Engineer: The target is a hemerythrin family protein from Aquificales.

Target sequence: MIEFGSELILGIENIDKEHRTLVDMLNHTYKLLKTSDAKDKDKIAEINEFFIGNLIAYVELHLNNEEEFMKSIEYPELSSHKLVHGIFRSEIYNLLPYVERGDPKGYRQALSLSWGWLYNHIARTDKKYAVWAKKHIKF

Starting nanobody: QVQLVESGGGLVQVGGSLRLSCVVSGSIRSSYGMGWYRQAPGKRREMVADIFSFDITNYAGSVKGRFTISRDNAKKTSYLQMNNVKPEDTGVYYCRLWSYGSYWGQGTQVTVSS

Backbone model:
Amino acid sequence: MIEFGSELILGIENIDKEHRTLVDMLNHTYKLLKTSDAKDKDKIAEINEFFIGNLIAYVELHLNNEEEFMKSIEYPELSSHKLVHGIFRSEIYNLLPYVERGDPKGYRQALSLSWGWLYNHIARTDKKYAVWAKKHIKF
Amino acid sequence: QVQLVESGGGLVQVGGSLRLSCVVSGSIRSSYGMGWYRQAPGKRREMVADIFSFDITNYAGSVKGRFTISRDNAKKTSYLQMNNVKPEDTGVYYCRLWSYGSYWGQGTQVTVSS
């Protein structure tokens, strides 16, 4: 289970709320997998609907909102940041067929990828635009 | 096969209210995220509101406090309650179902008149 620690807080209210929501959705997906019977097709279908229809969908919404935020503050490294988002999208999309088929190993890999990438991305890559914004954008 | 059917569009006076509905049919469980988008003439389609599991909602800044998205999972239906409408709310409103490949409705026209 992932805890939303202070190292994940950027100080940008709308973005921080979205990051909290992503962590909550990851933890819920993990909980569903941990309590599921791999042979229970109704449970697998529930997990697929949540993972694809909520978590992945919210990731897309969040990445777009984050890019729009960086554009709105004229963040100089927007283009390189978008490349990082593109790599994540590509990696997740390559895993979706395995997730859709209900493969438990595919699910664990998708969650592990999502958690590791999200944590590092927020704590390191997103932090850069937050620090830049504090120095160049007056509130 | 999944289909989305919007209803409730029409003419509404400035300051008035309107409620849009979107019914999802087909082999989809009720847990998928749903949304409402709109497109005014000559503009891009823009997000209005989204709703995800656990009633997690997201609103465009221009409609926050005036519009409310909700859902009835048993009826596979999403609602957009539009209050205190403004001329800039005029456009075609589209229902969206978040899934692998995303599904869209045909759109319903909302026209705000003075």
């Amino acid at each position: 289970m992932i805890e939303f620690g202070s190292e994940l807080i950027l100080g940008i209210e709308n973005i921080d709320k979205e990051h909290r929501t992503l962590v909550d959705m990851l933890n819920h997906t993990y909980k569903l997998l941990k309590t599921s019977d791999a042979k229970d097709k109704d449970k697998i279908a529930e997990i697929n609907e949540f993972f694809i229809g909520n978590l992945i969908a919210y990731v897309e919404l969040h990445l777009n909102n984050e890019e729009e935020f960086m554009k709105s503050i004229e963040y100089p490294e927007l283009s390189s940041h978008k490349l990082v988002h593109g790599i994540f999208r590509s990696e997740i999309y390559n895993l979706l067929p395995y997730v859709e088929r209900g493969d438990p190993k595919g699910y664990r890999q998708a969650l592990s990828l999502s958690w590791g990438w999200l944590y590092n991305h927020i704590a390191r890559t997103d932090k850069k635009y937050a620090v830049w914004a504090k120095k160049h954008i007056k509130f | 096969q999944v289909q989305l059917v919007e209803s409730g569009g029409g003419l509404v006076q400035v300051g008035g209210s309107l409620r849009l509905s979107c019914v999802v049919s087909g082999s989809i469980r009720s847990s998928y995220g749903m949304g409402w988008y709109r497109q005014a003439p000559g503009k891009r389609r823009e997000m209005v509101a989204d709703i995800f599991s656990f009633d997690i909602t997201n609103y465009a800044g221009s409609v926050k406090g005036r519009f409310t998205i909700s859902r009835d999972n048993a009826k596979k239906t999403s609602y957009l309650q539009m209050n205190n409408v403004k001329p800039e709310d005029t456009g075609v409103y589209y229902c969206r179902l978040w899934s692998y490949g995303s599904y869209w409705g045909q759109g319903t026209q909302v026209t705000v008149s003075s």

Analyst: Nothing here is measured; every structure and outcome is a prediction.

Engineer: Numbering sequentially along each chain, the first trial changes the binder's tyrosine 32 to serine, in CDR1. Is that bad news for predicted binding?

Analyst: No, good news: predicted binding rises, and this becomes the reference. Tyr32 rests against the target's Glu49 and Gly53, whereas serine only grazes them and Asn54. Less contact doesn't explain a gain, though a smaller side chain may let the loop settle more comfortably.

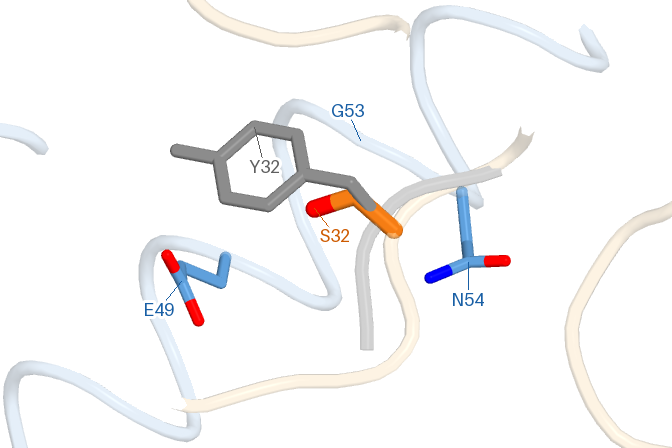
Tyrosine 32 to serine, with the old side chain gray, the new one orange, and the target's Glu49, Gly53 and Asn54 blue. Each close-up shows one of several predicted models, with close polar atoms joined by dashes; the text counts only contacts that most of the models share.

Engineer: Should I prioritize isoleucine 56 to glutamate, in CDR2?

Analyst: No, deprioritize it; predicted binding falls sharply. Ile56 sits against the target's Thr21, while the variant can't be placed with confidence. Perhaps a charge is poorly tolerated where a nonpolar side chain fits.

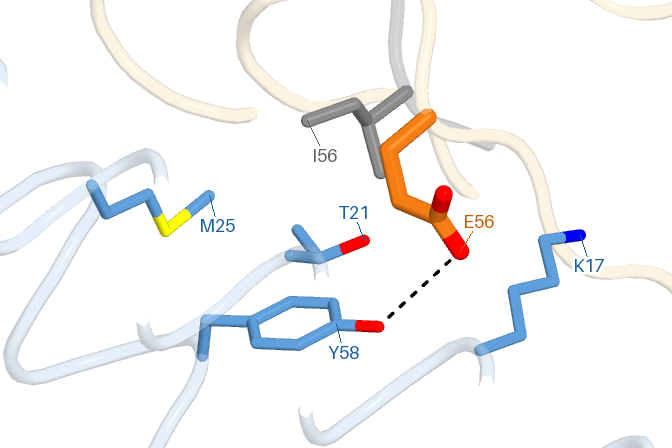
Isoleucine 56 to glutamate, near the target's Lys17, Thr21, Met25 and Tyr58.

Engineer: Can arginine 29 to valine with serine 30 to alanine, both in CDR1, be regarded as beneficial?

Analyst: No, the pair is predicted to be detrimental. Valine still touches the target's Glu49 but lacks arginine's reach to Ala45, and both positions lose their backbone hydrogen bonds to Glu49. That may loosen the loop, but neither substitution can be blamed alone.

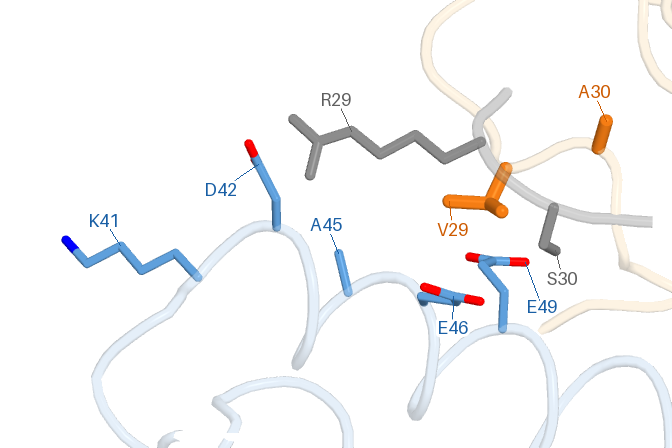
Arginine 29 to valine and serine 30 to alanine, near the target's Asp42, Ala45 and Glu49.

Engineer: Judge serine 53 to alanine with phenylalanine 54 to tryptophan, in CDR2. Does predicted binding drop?

Analyst: No, it climbs steeply in the prediction, making this the reference. Alanine gives up serine's side-chain hydrogen bond to the target's Asn54 but keeps the backbone bond, nestling against that residue and Phe50. Tryptophan retains phenylalanine's contacts with the target's His28 and Phe50 and extends to Asp24 and Met25. The binder's Tyr100 also gains the target's Leu96. The broader ring plausibly covers this patch better, though credit belongs to the pair.

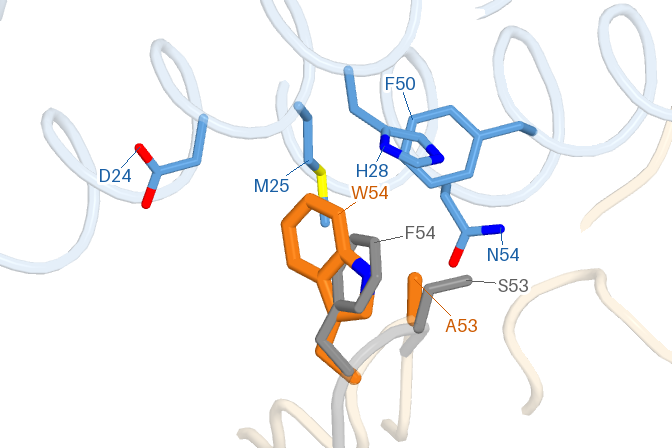
Phenylalanine 54 to tryptophan and serine 53 to alanine, beside the target's Asp24, Met25, His28, Phe50 and Asn54.

Engineer: Is alanine 53 to serine, with tyrosine 100 to methionine in CDR3, bad news?

Analyst: Yes, predicted binding suffers. Serine regains its hydrogen bond to the target's Asn54 but loses alanine's snug fit there and against Phe50. Methionine keeps only the target's Ile52, where tyrosine also reaches Leu96 and Glu100, and the binder's Trp98 leaves the target's Glu60. The restored bond apparently can't offset the lost packing.

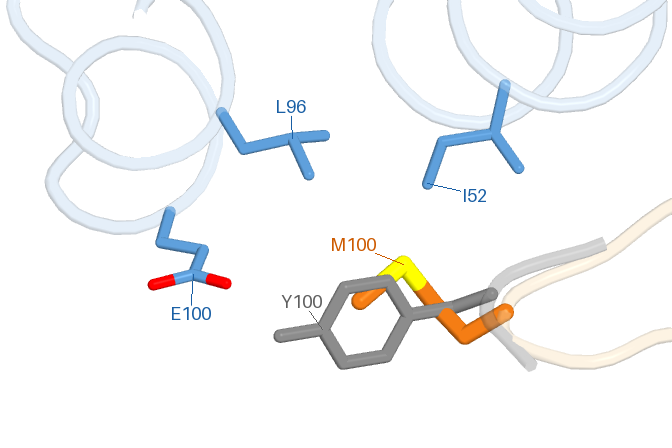
Tyrosine 100 to methionine, near the target's Ile52, Leu96 and Glu100.

Engineer: Should I prioritize serine 31 to asparagine with glycine 33 to proline, in CDR1?

Analyst: No, predicted binding falls a long way. Asparagine loses serine's hydrogen bond to the target's Glu49. Proline touches the target's Gly53 and Asn54 but, having no amide hydrogen, may be unable to make glycine's backbone bond to Gly53, which disappears. The binder's Arg29 also loses its bonds to the target's Asp42 and Glu49, and its Trp98 leaves Gly53, suggesting wider disruption.

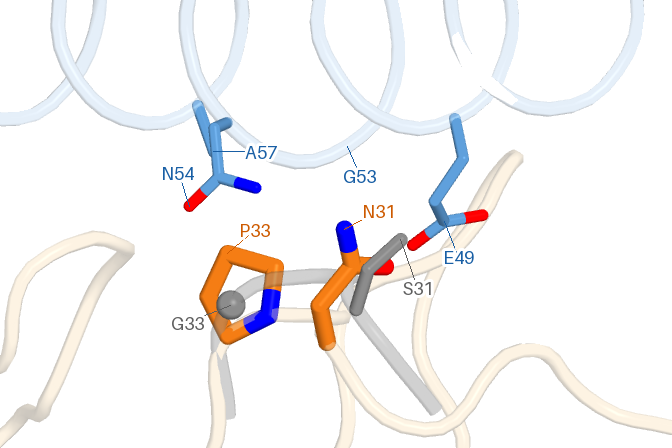
Serine 31 to asparagine and glycine 33 to proline, beside the target's Glu49, Gly53 and Asn54.

Engineer: Can tyrosine 100 to arginine be regarded as beneficial?

Analyst: No, it is predicted to be inconsequential, so the reference stays. Arginine forms a salt bridge with the target's Glu100 but gives up tyrosine's contacts with Ile52 and Leu96. Charge pairing seems to roughly repay the lost hydrophobic contact.

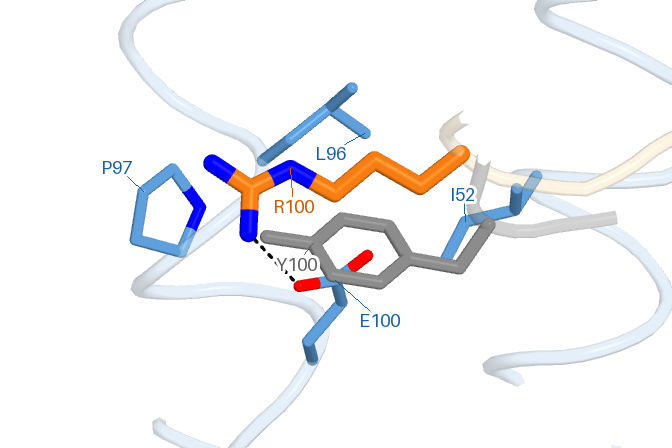
Tyrosine 100 to arginine, near the target's Ile52, Leu96 and Glu100.

Engineer: Judge arginine 29 to leucine with glycine 33 to alanine. Does predicted binding drop?

Analyst: No, it holds steady in the prediction, and neither substitution is kept. Leucine retains the backbone bond to the target's Glu49 but loses arginine's packing there and its salt bridge and hydrogen bond with Asp42. Alanine preserves the backbone bond to the target's Gly53. The salt bridge may be dispensable, unless alanine masks its loss.

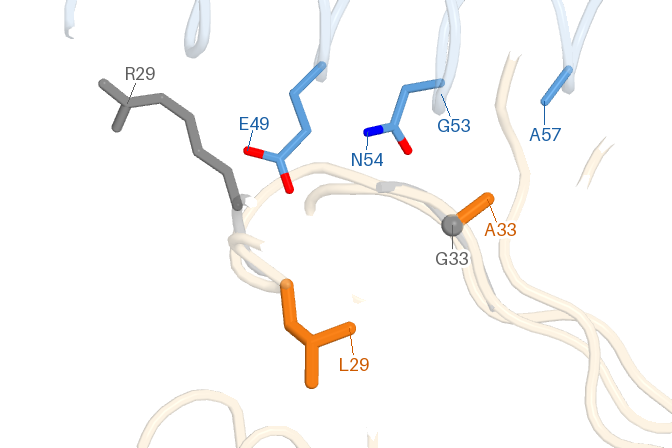
Arginine 29 to leucine and glycine 33 to alanine, with the old binder laid onto the new pose near the target's Glu49 and Gly53.

Engineer: Is arginine 29 to tryptophan with tryptophan 54 to asparagine bad news?

Analyst: Yes, predicted binding suffers badly, and no reliable pose emerges. The pair removes the arginine that holds the target's Asp42 and Glu49, and the ring covering Asp24, Met25, His28 and Phe50. Small, polar asparagine seems a poor replacement for that ring, but bulk at binder position 29 could also hurt.

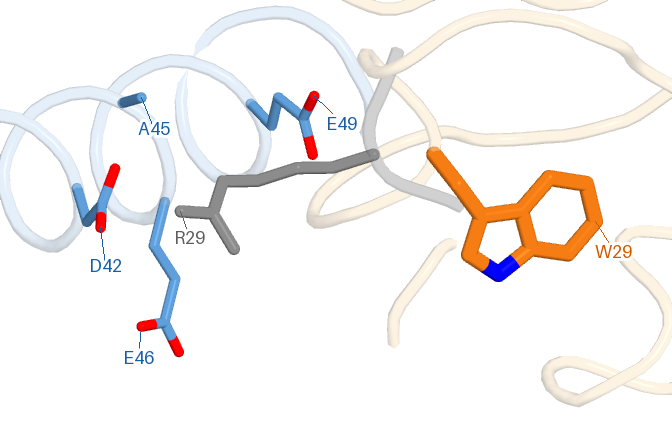
Arginine 29 to tryptophan, laid onto the earlier design's pose near the target's Asp42, Ala45 and Glu49.

Engineer: Should I prioritize glycine 33 to alanine with glycine 101 to proline, in CDR3?

Analyst: Yes, predicted binding rises, and this becomes the reference. Alanine keeps the backbone bond to the target's Gly53, while position 101 makes no lasting contact before or after. Elsewhere, the binder's Ser32 settles against the target's Gly53, and its Tyr100 reaches the target's Tyr93. Replacing flexible glycines may steady the loops, though each substitution's share is unknown.

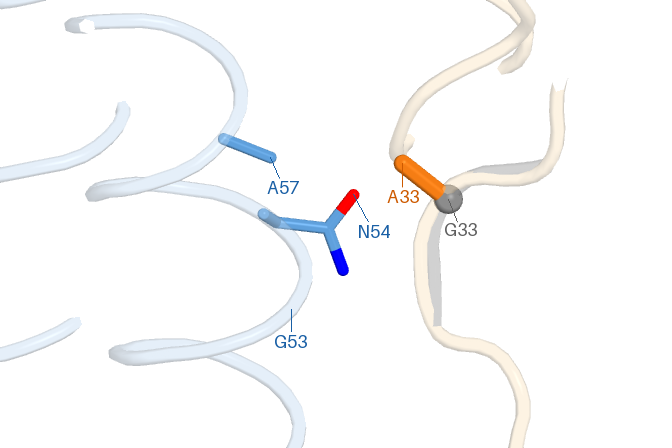
Glycine 33 to alanine, beside the target's Gly53, Asn54 and Ala57.

Engineer: Can phenylalanine 52 to isoleucine, in CDR2, be regarded as beneficial?

Analyst: No, it is predicted to be strongly detrimental. Phenylalanine lies across the target's Ala57, Tyr58 and Leu61; isoleucine touches Met25 and Tyr58 instead, and the binder's Ser32 loses the target's Gly53. This surface seems to suit a flat ring better than a branched chain.

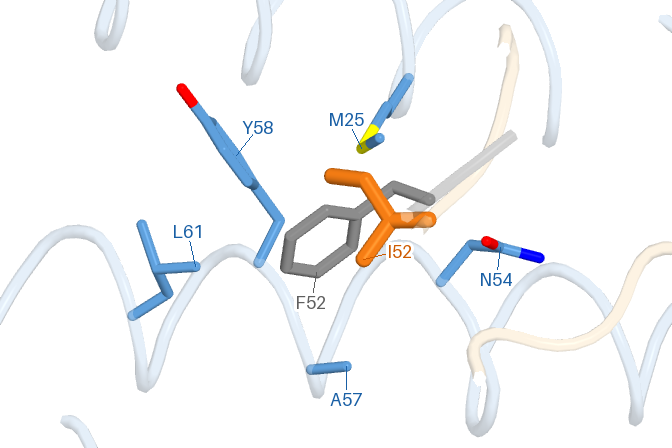
Phenylalanine 52 to isoleucine, among the target's Met25, Ala57, Tyr58 and Leu61.

Engineer: Judge phenylalanine 52 to isoleucine with tyrosine 100 to leucine. Does predicted binding drop?

Analyst: Yes, the prediction drops, though less than with isoleucine alone. Isoleucine now meets the target's Asn54, Tyr58 and Leu61 but still misses Ala57. Leucine keeps tyrosine's contacts with the target's Tyr93 and Leu96 and adds Ile52, which may partly compensate.

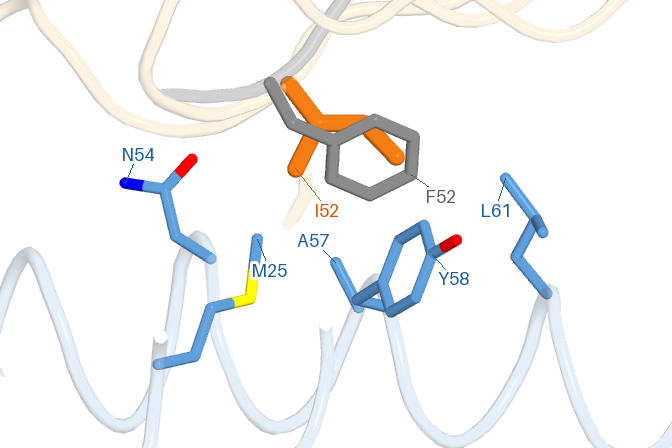
Phenylalanine 52 to isoleucine, near the target's Asn54, Ala57, Tyr58 and Leu61.

Engineer: Is arginine 29 to tyrosine with serine 30 to valine bad news?

Analyst: No, the prediction is neutral, and the reference stands. Arginine here leans on the target's Ala45, whereas tyrosine only brushes Glu49. Valine gains a backbone bond to Glu49, which serine hardly reaches. These small shifts may cancel.

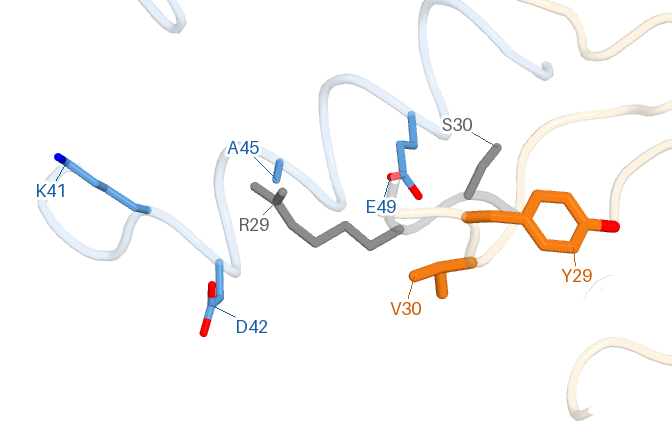
Arginine 29 to tyrosine and serine 30 to valine, near the target's Ala45 and Glu49.

Engineer: Should I prioritize serine 30 to threonine?

Analyst: No particular reason; predicted binding is about the same. Threonine also turns serine's glancing contact with the target's Glu49 into a backbone bond, which apparently adds little alone.

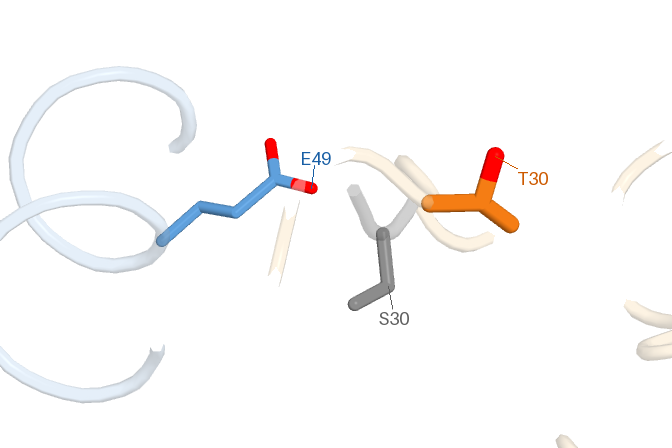
Serine 30 to threonine, beside the target's Glu49.

Engineer: Can aspartate 55 to glycine, in CDR2, be regarded as beneficial?

Analyst: No, it is predicted to make little difference. Neither residue touches the target consistently, so removing the charge probably leaves the interface undisturbed.

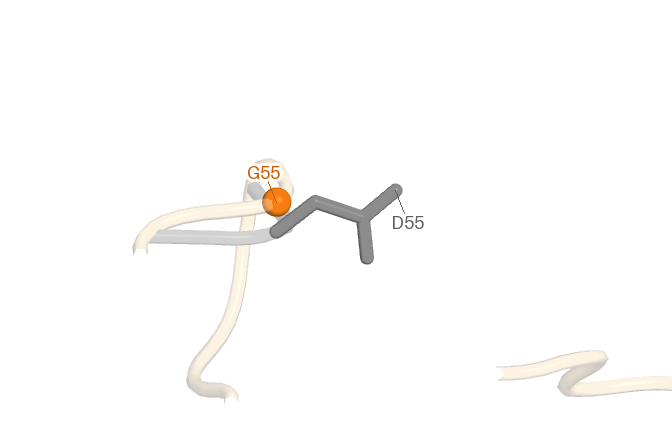
Aspartate 55 to glycine, with no target residue close enough to be drawn.

Engineer: Judge phenylalanine 52 to tyrosine with serine 99 to tyrosine, in CDR3. Does predicted binding drop?

Analyst: No, it is predicted to hold steady, leaving the reference unchanged. Tyr52 keeps phenylalanine's contacts with the target's Ala57, Tyr58 and Leu61, consistent with a preference for rings. Ser99 only skims the target's Ile52, while Tyr99 lies against Asn48, Glu49 and Ile52, and the binder's Ile28 gains Glu49. The contacts don't explain why this brings no predicted gain.

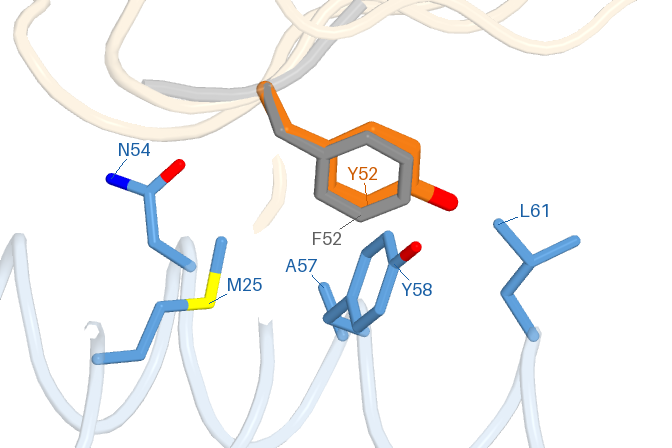
Phenylalanine 52 to tyrosine, beside the target's Ala57, Tyr58 and Leu61.

Engineer: Which design comes out best, and what does this target want?

Analyst: The best carries tyrosine 32 to serine, glycine 33 to alanine, serine 53 to alanine, phenylalanine 54 to tryptophan and glycine 101 to proline. It is predicted to bind far better than the start, with a confidently modelled interface.

Final sequence: QVQLVESGGGLVQVGGSLRLSCVVSGSIRSSSAMGWYRQAPGKRREMVADIFAWDITNYAGSVKGRFTISRDNAKKTSYLQMNNVKPEDTGVYYCRLWSYPSYWGQGTQVTVSS

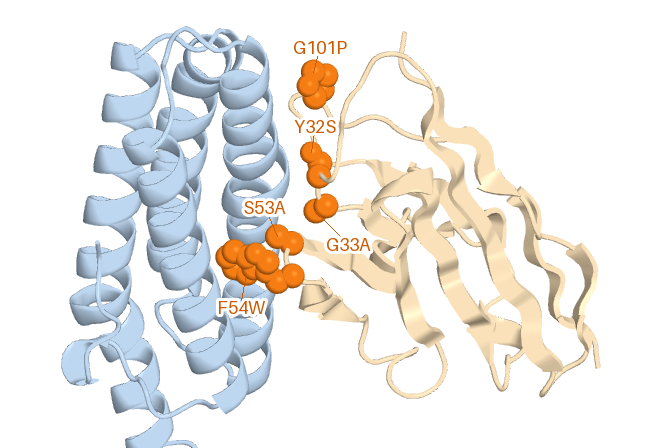
The whole final complex, with the target pale blue, the binder pale orange, and side chains that differ from the start as orange spheres.

Analyst: The predictions favor aromatic cover over the target's helices. In CDR2, that means a ring at 52 on the target's Ala57, Tyr58 and Leu61, and alanine at 53 beside tryptophan at 54, which spans the target's Asp24, Met25, His28 and Phe50. In CDR3, Trp98 rests on the target's Gly53, Ala57 and Glu60, and Tyr100, next to Pro101, on its Tyr93 and Leu96, though arginine is tolerated at 100.

In CDR1, they favor small residues at 31 to 33, preserving hydrogen bonds to the target's Glu49 and Gly53. Binder positions 29, 30 and 55 look more forgiving, although Val29 with Ala30 fares worse.

They argue against glutamate at binder position 56, isoleucine at 52, and the pairs Asn31 with Pro33, Trp29 with Asn54, and Ser53 with Met100.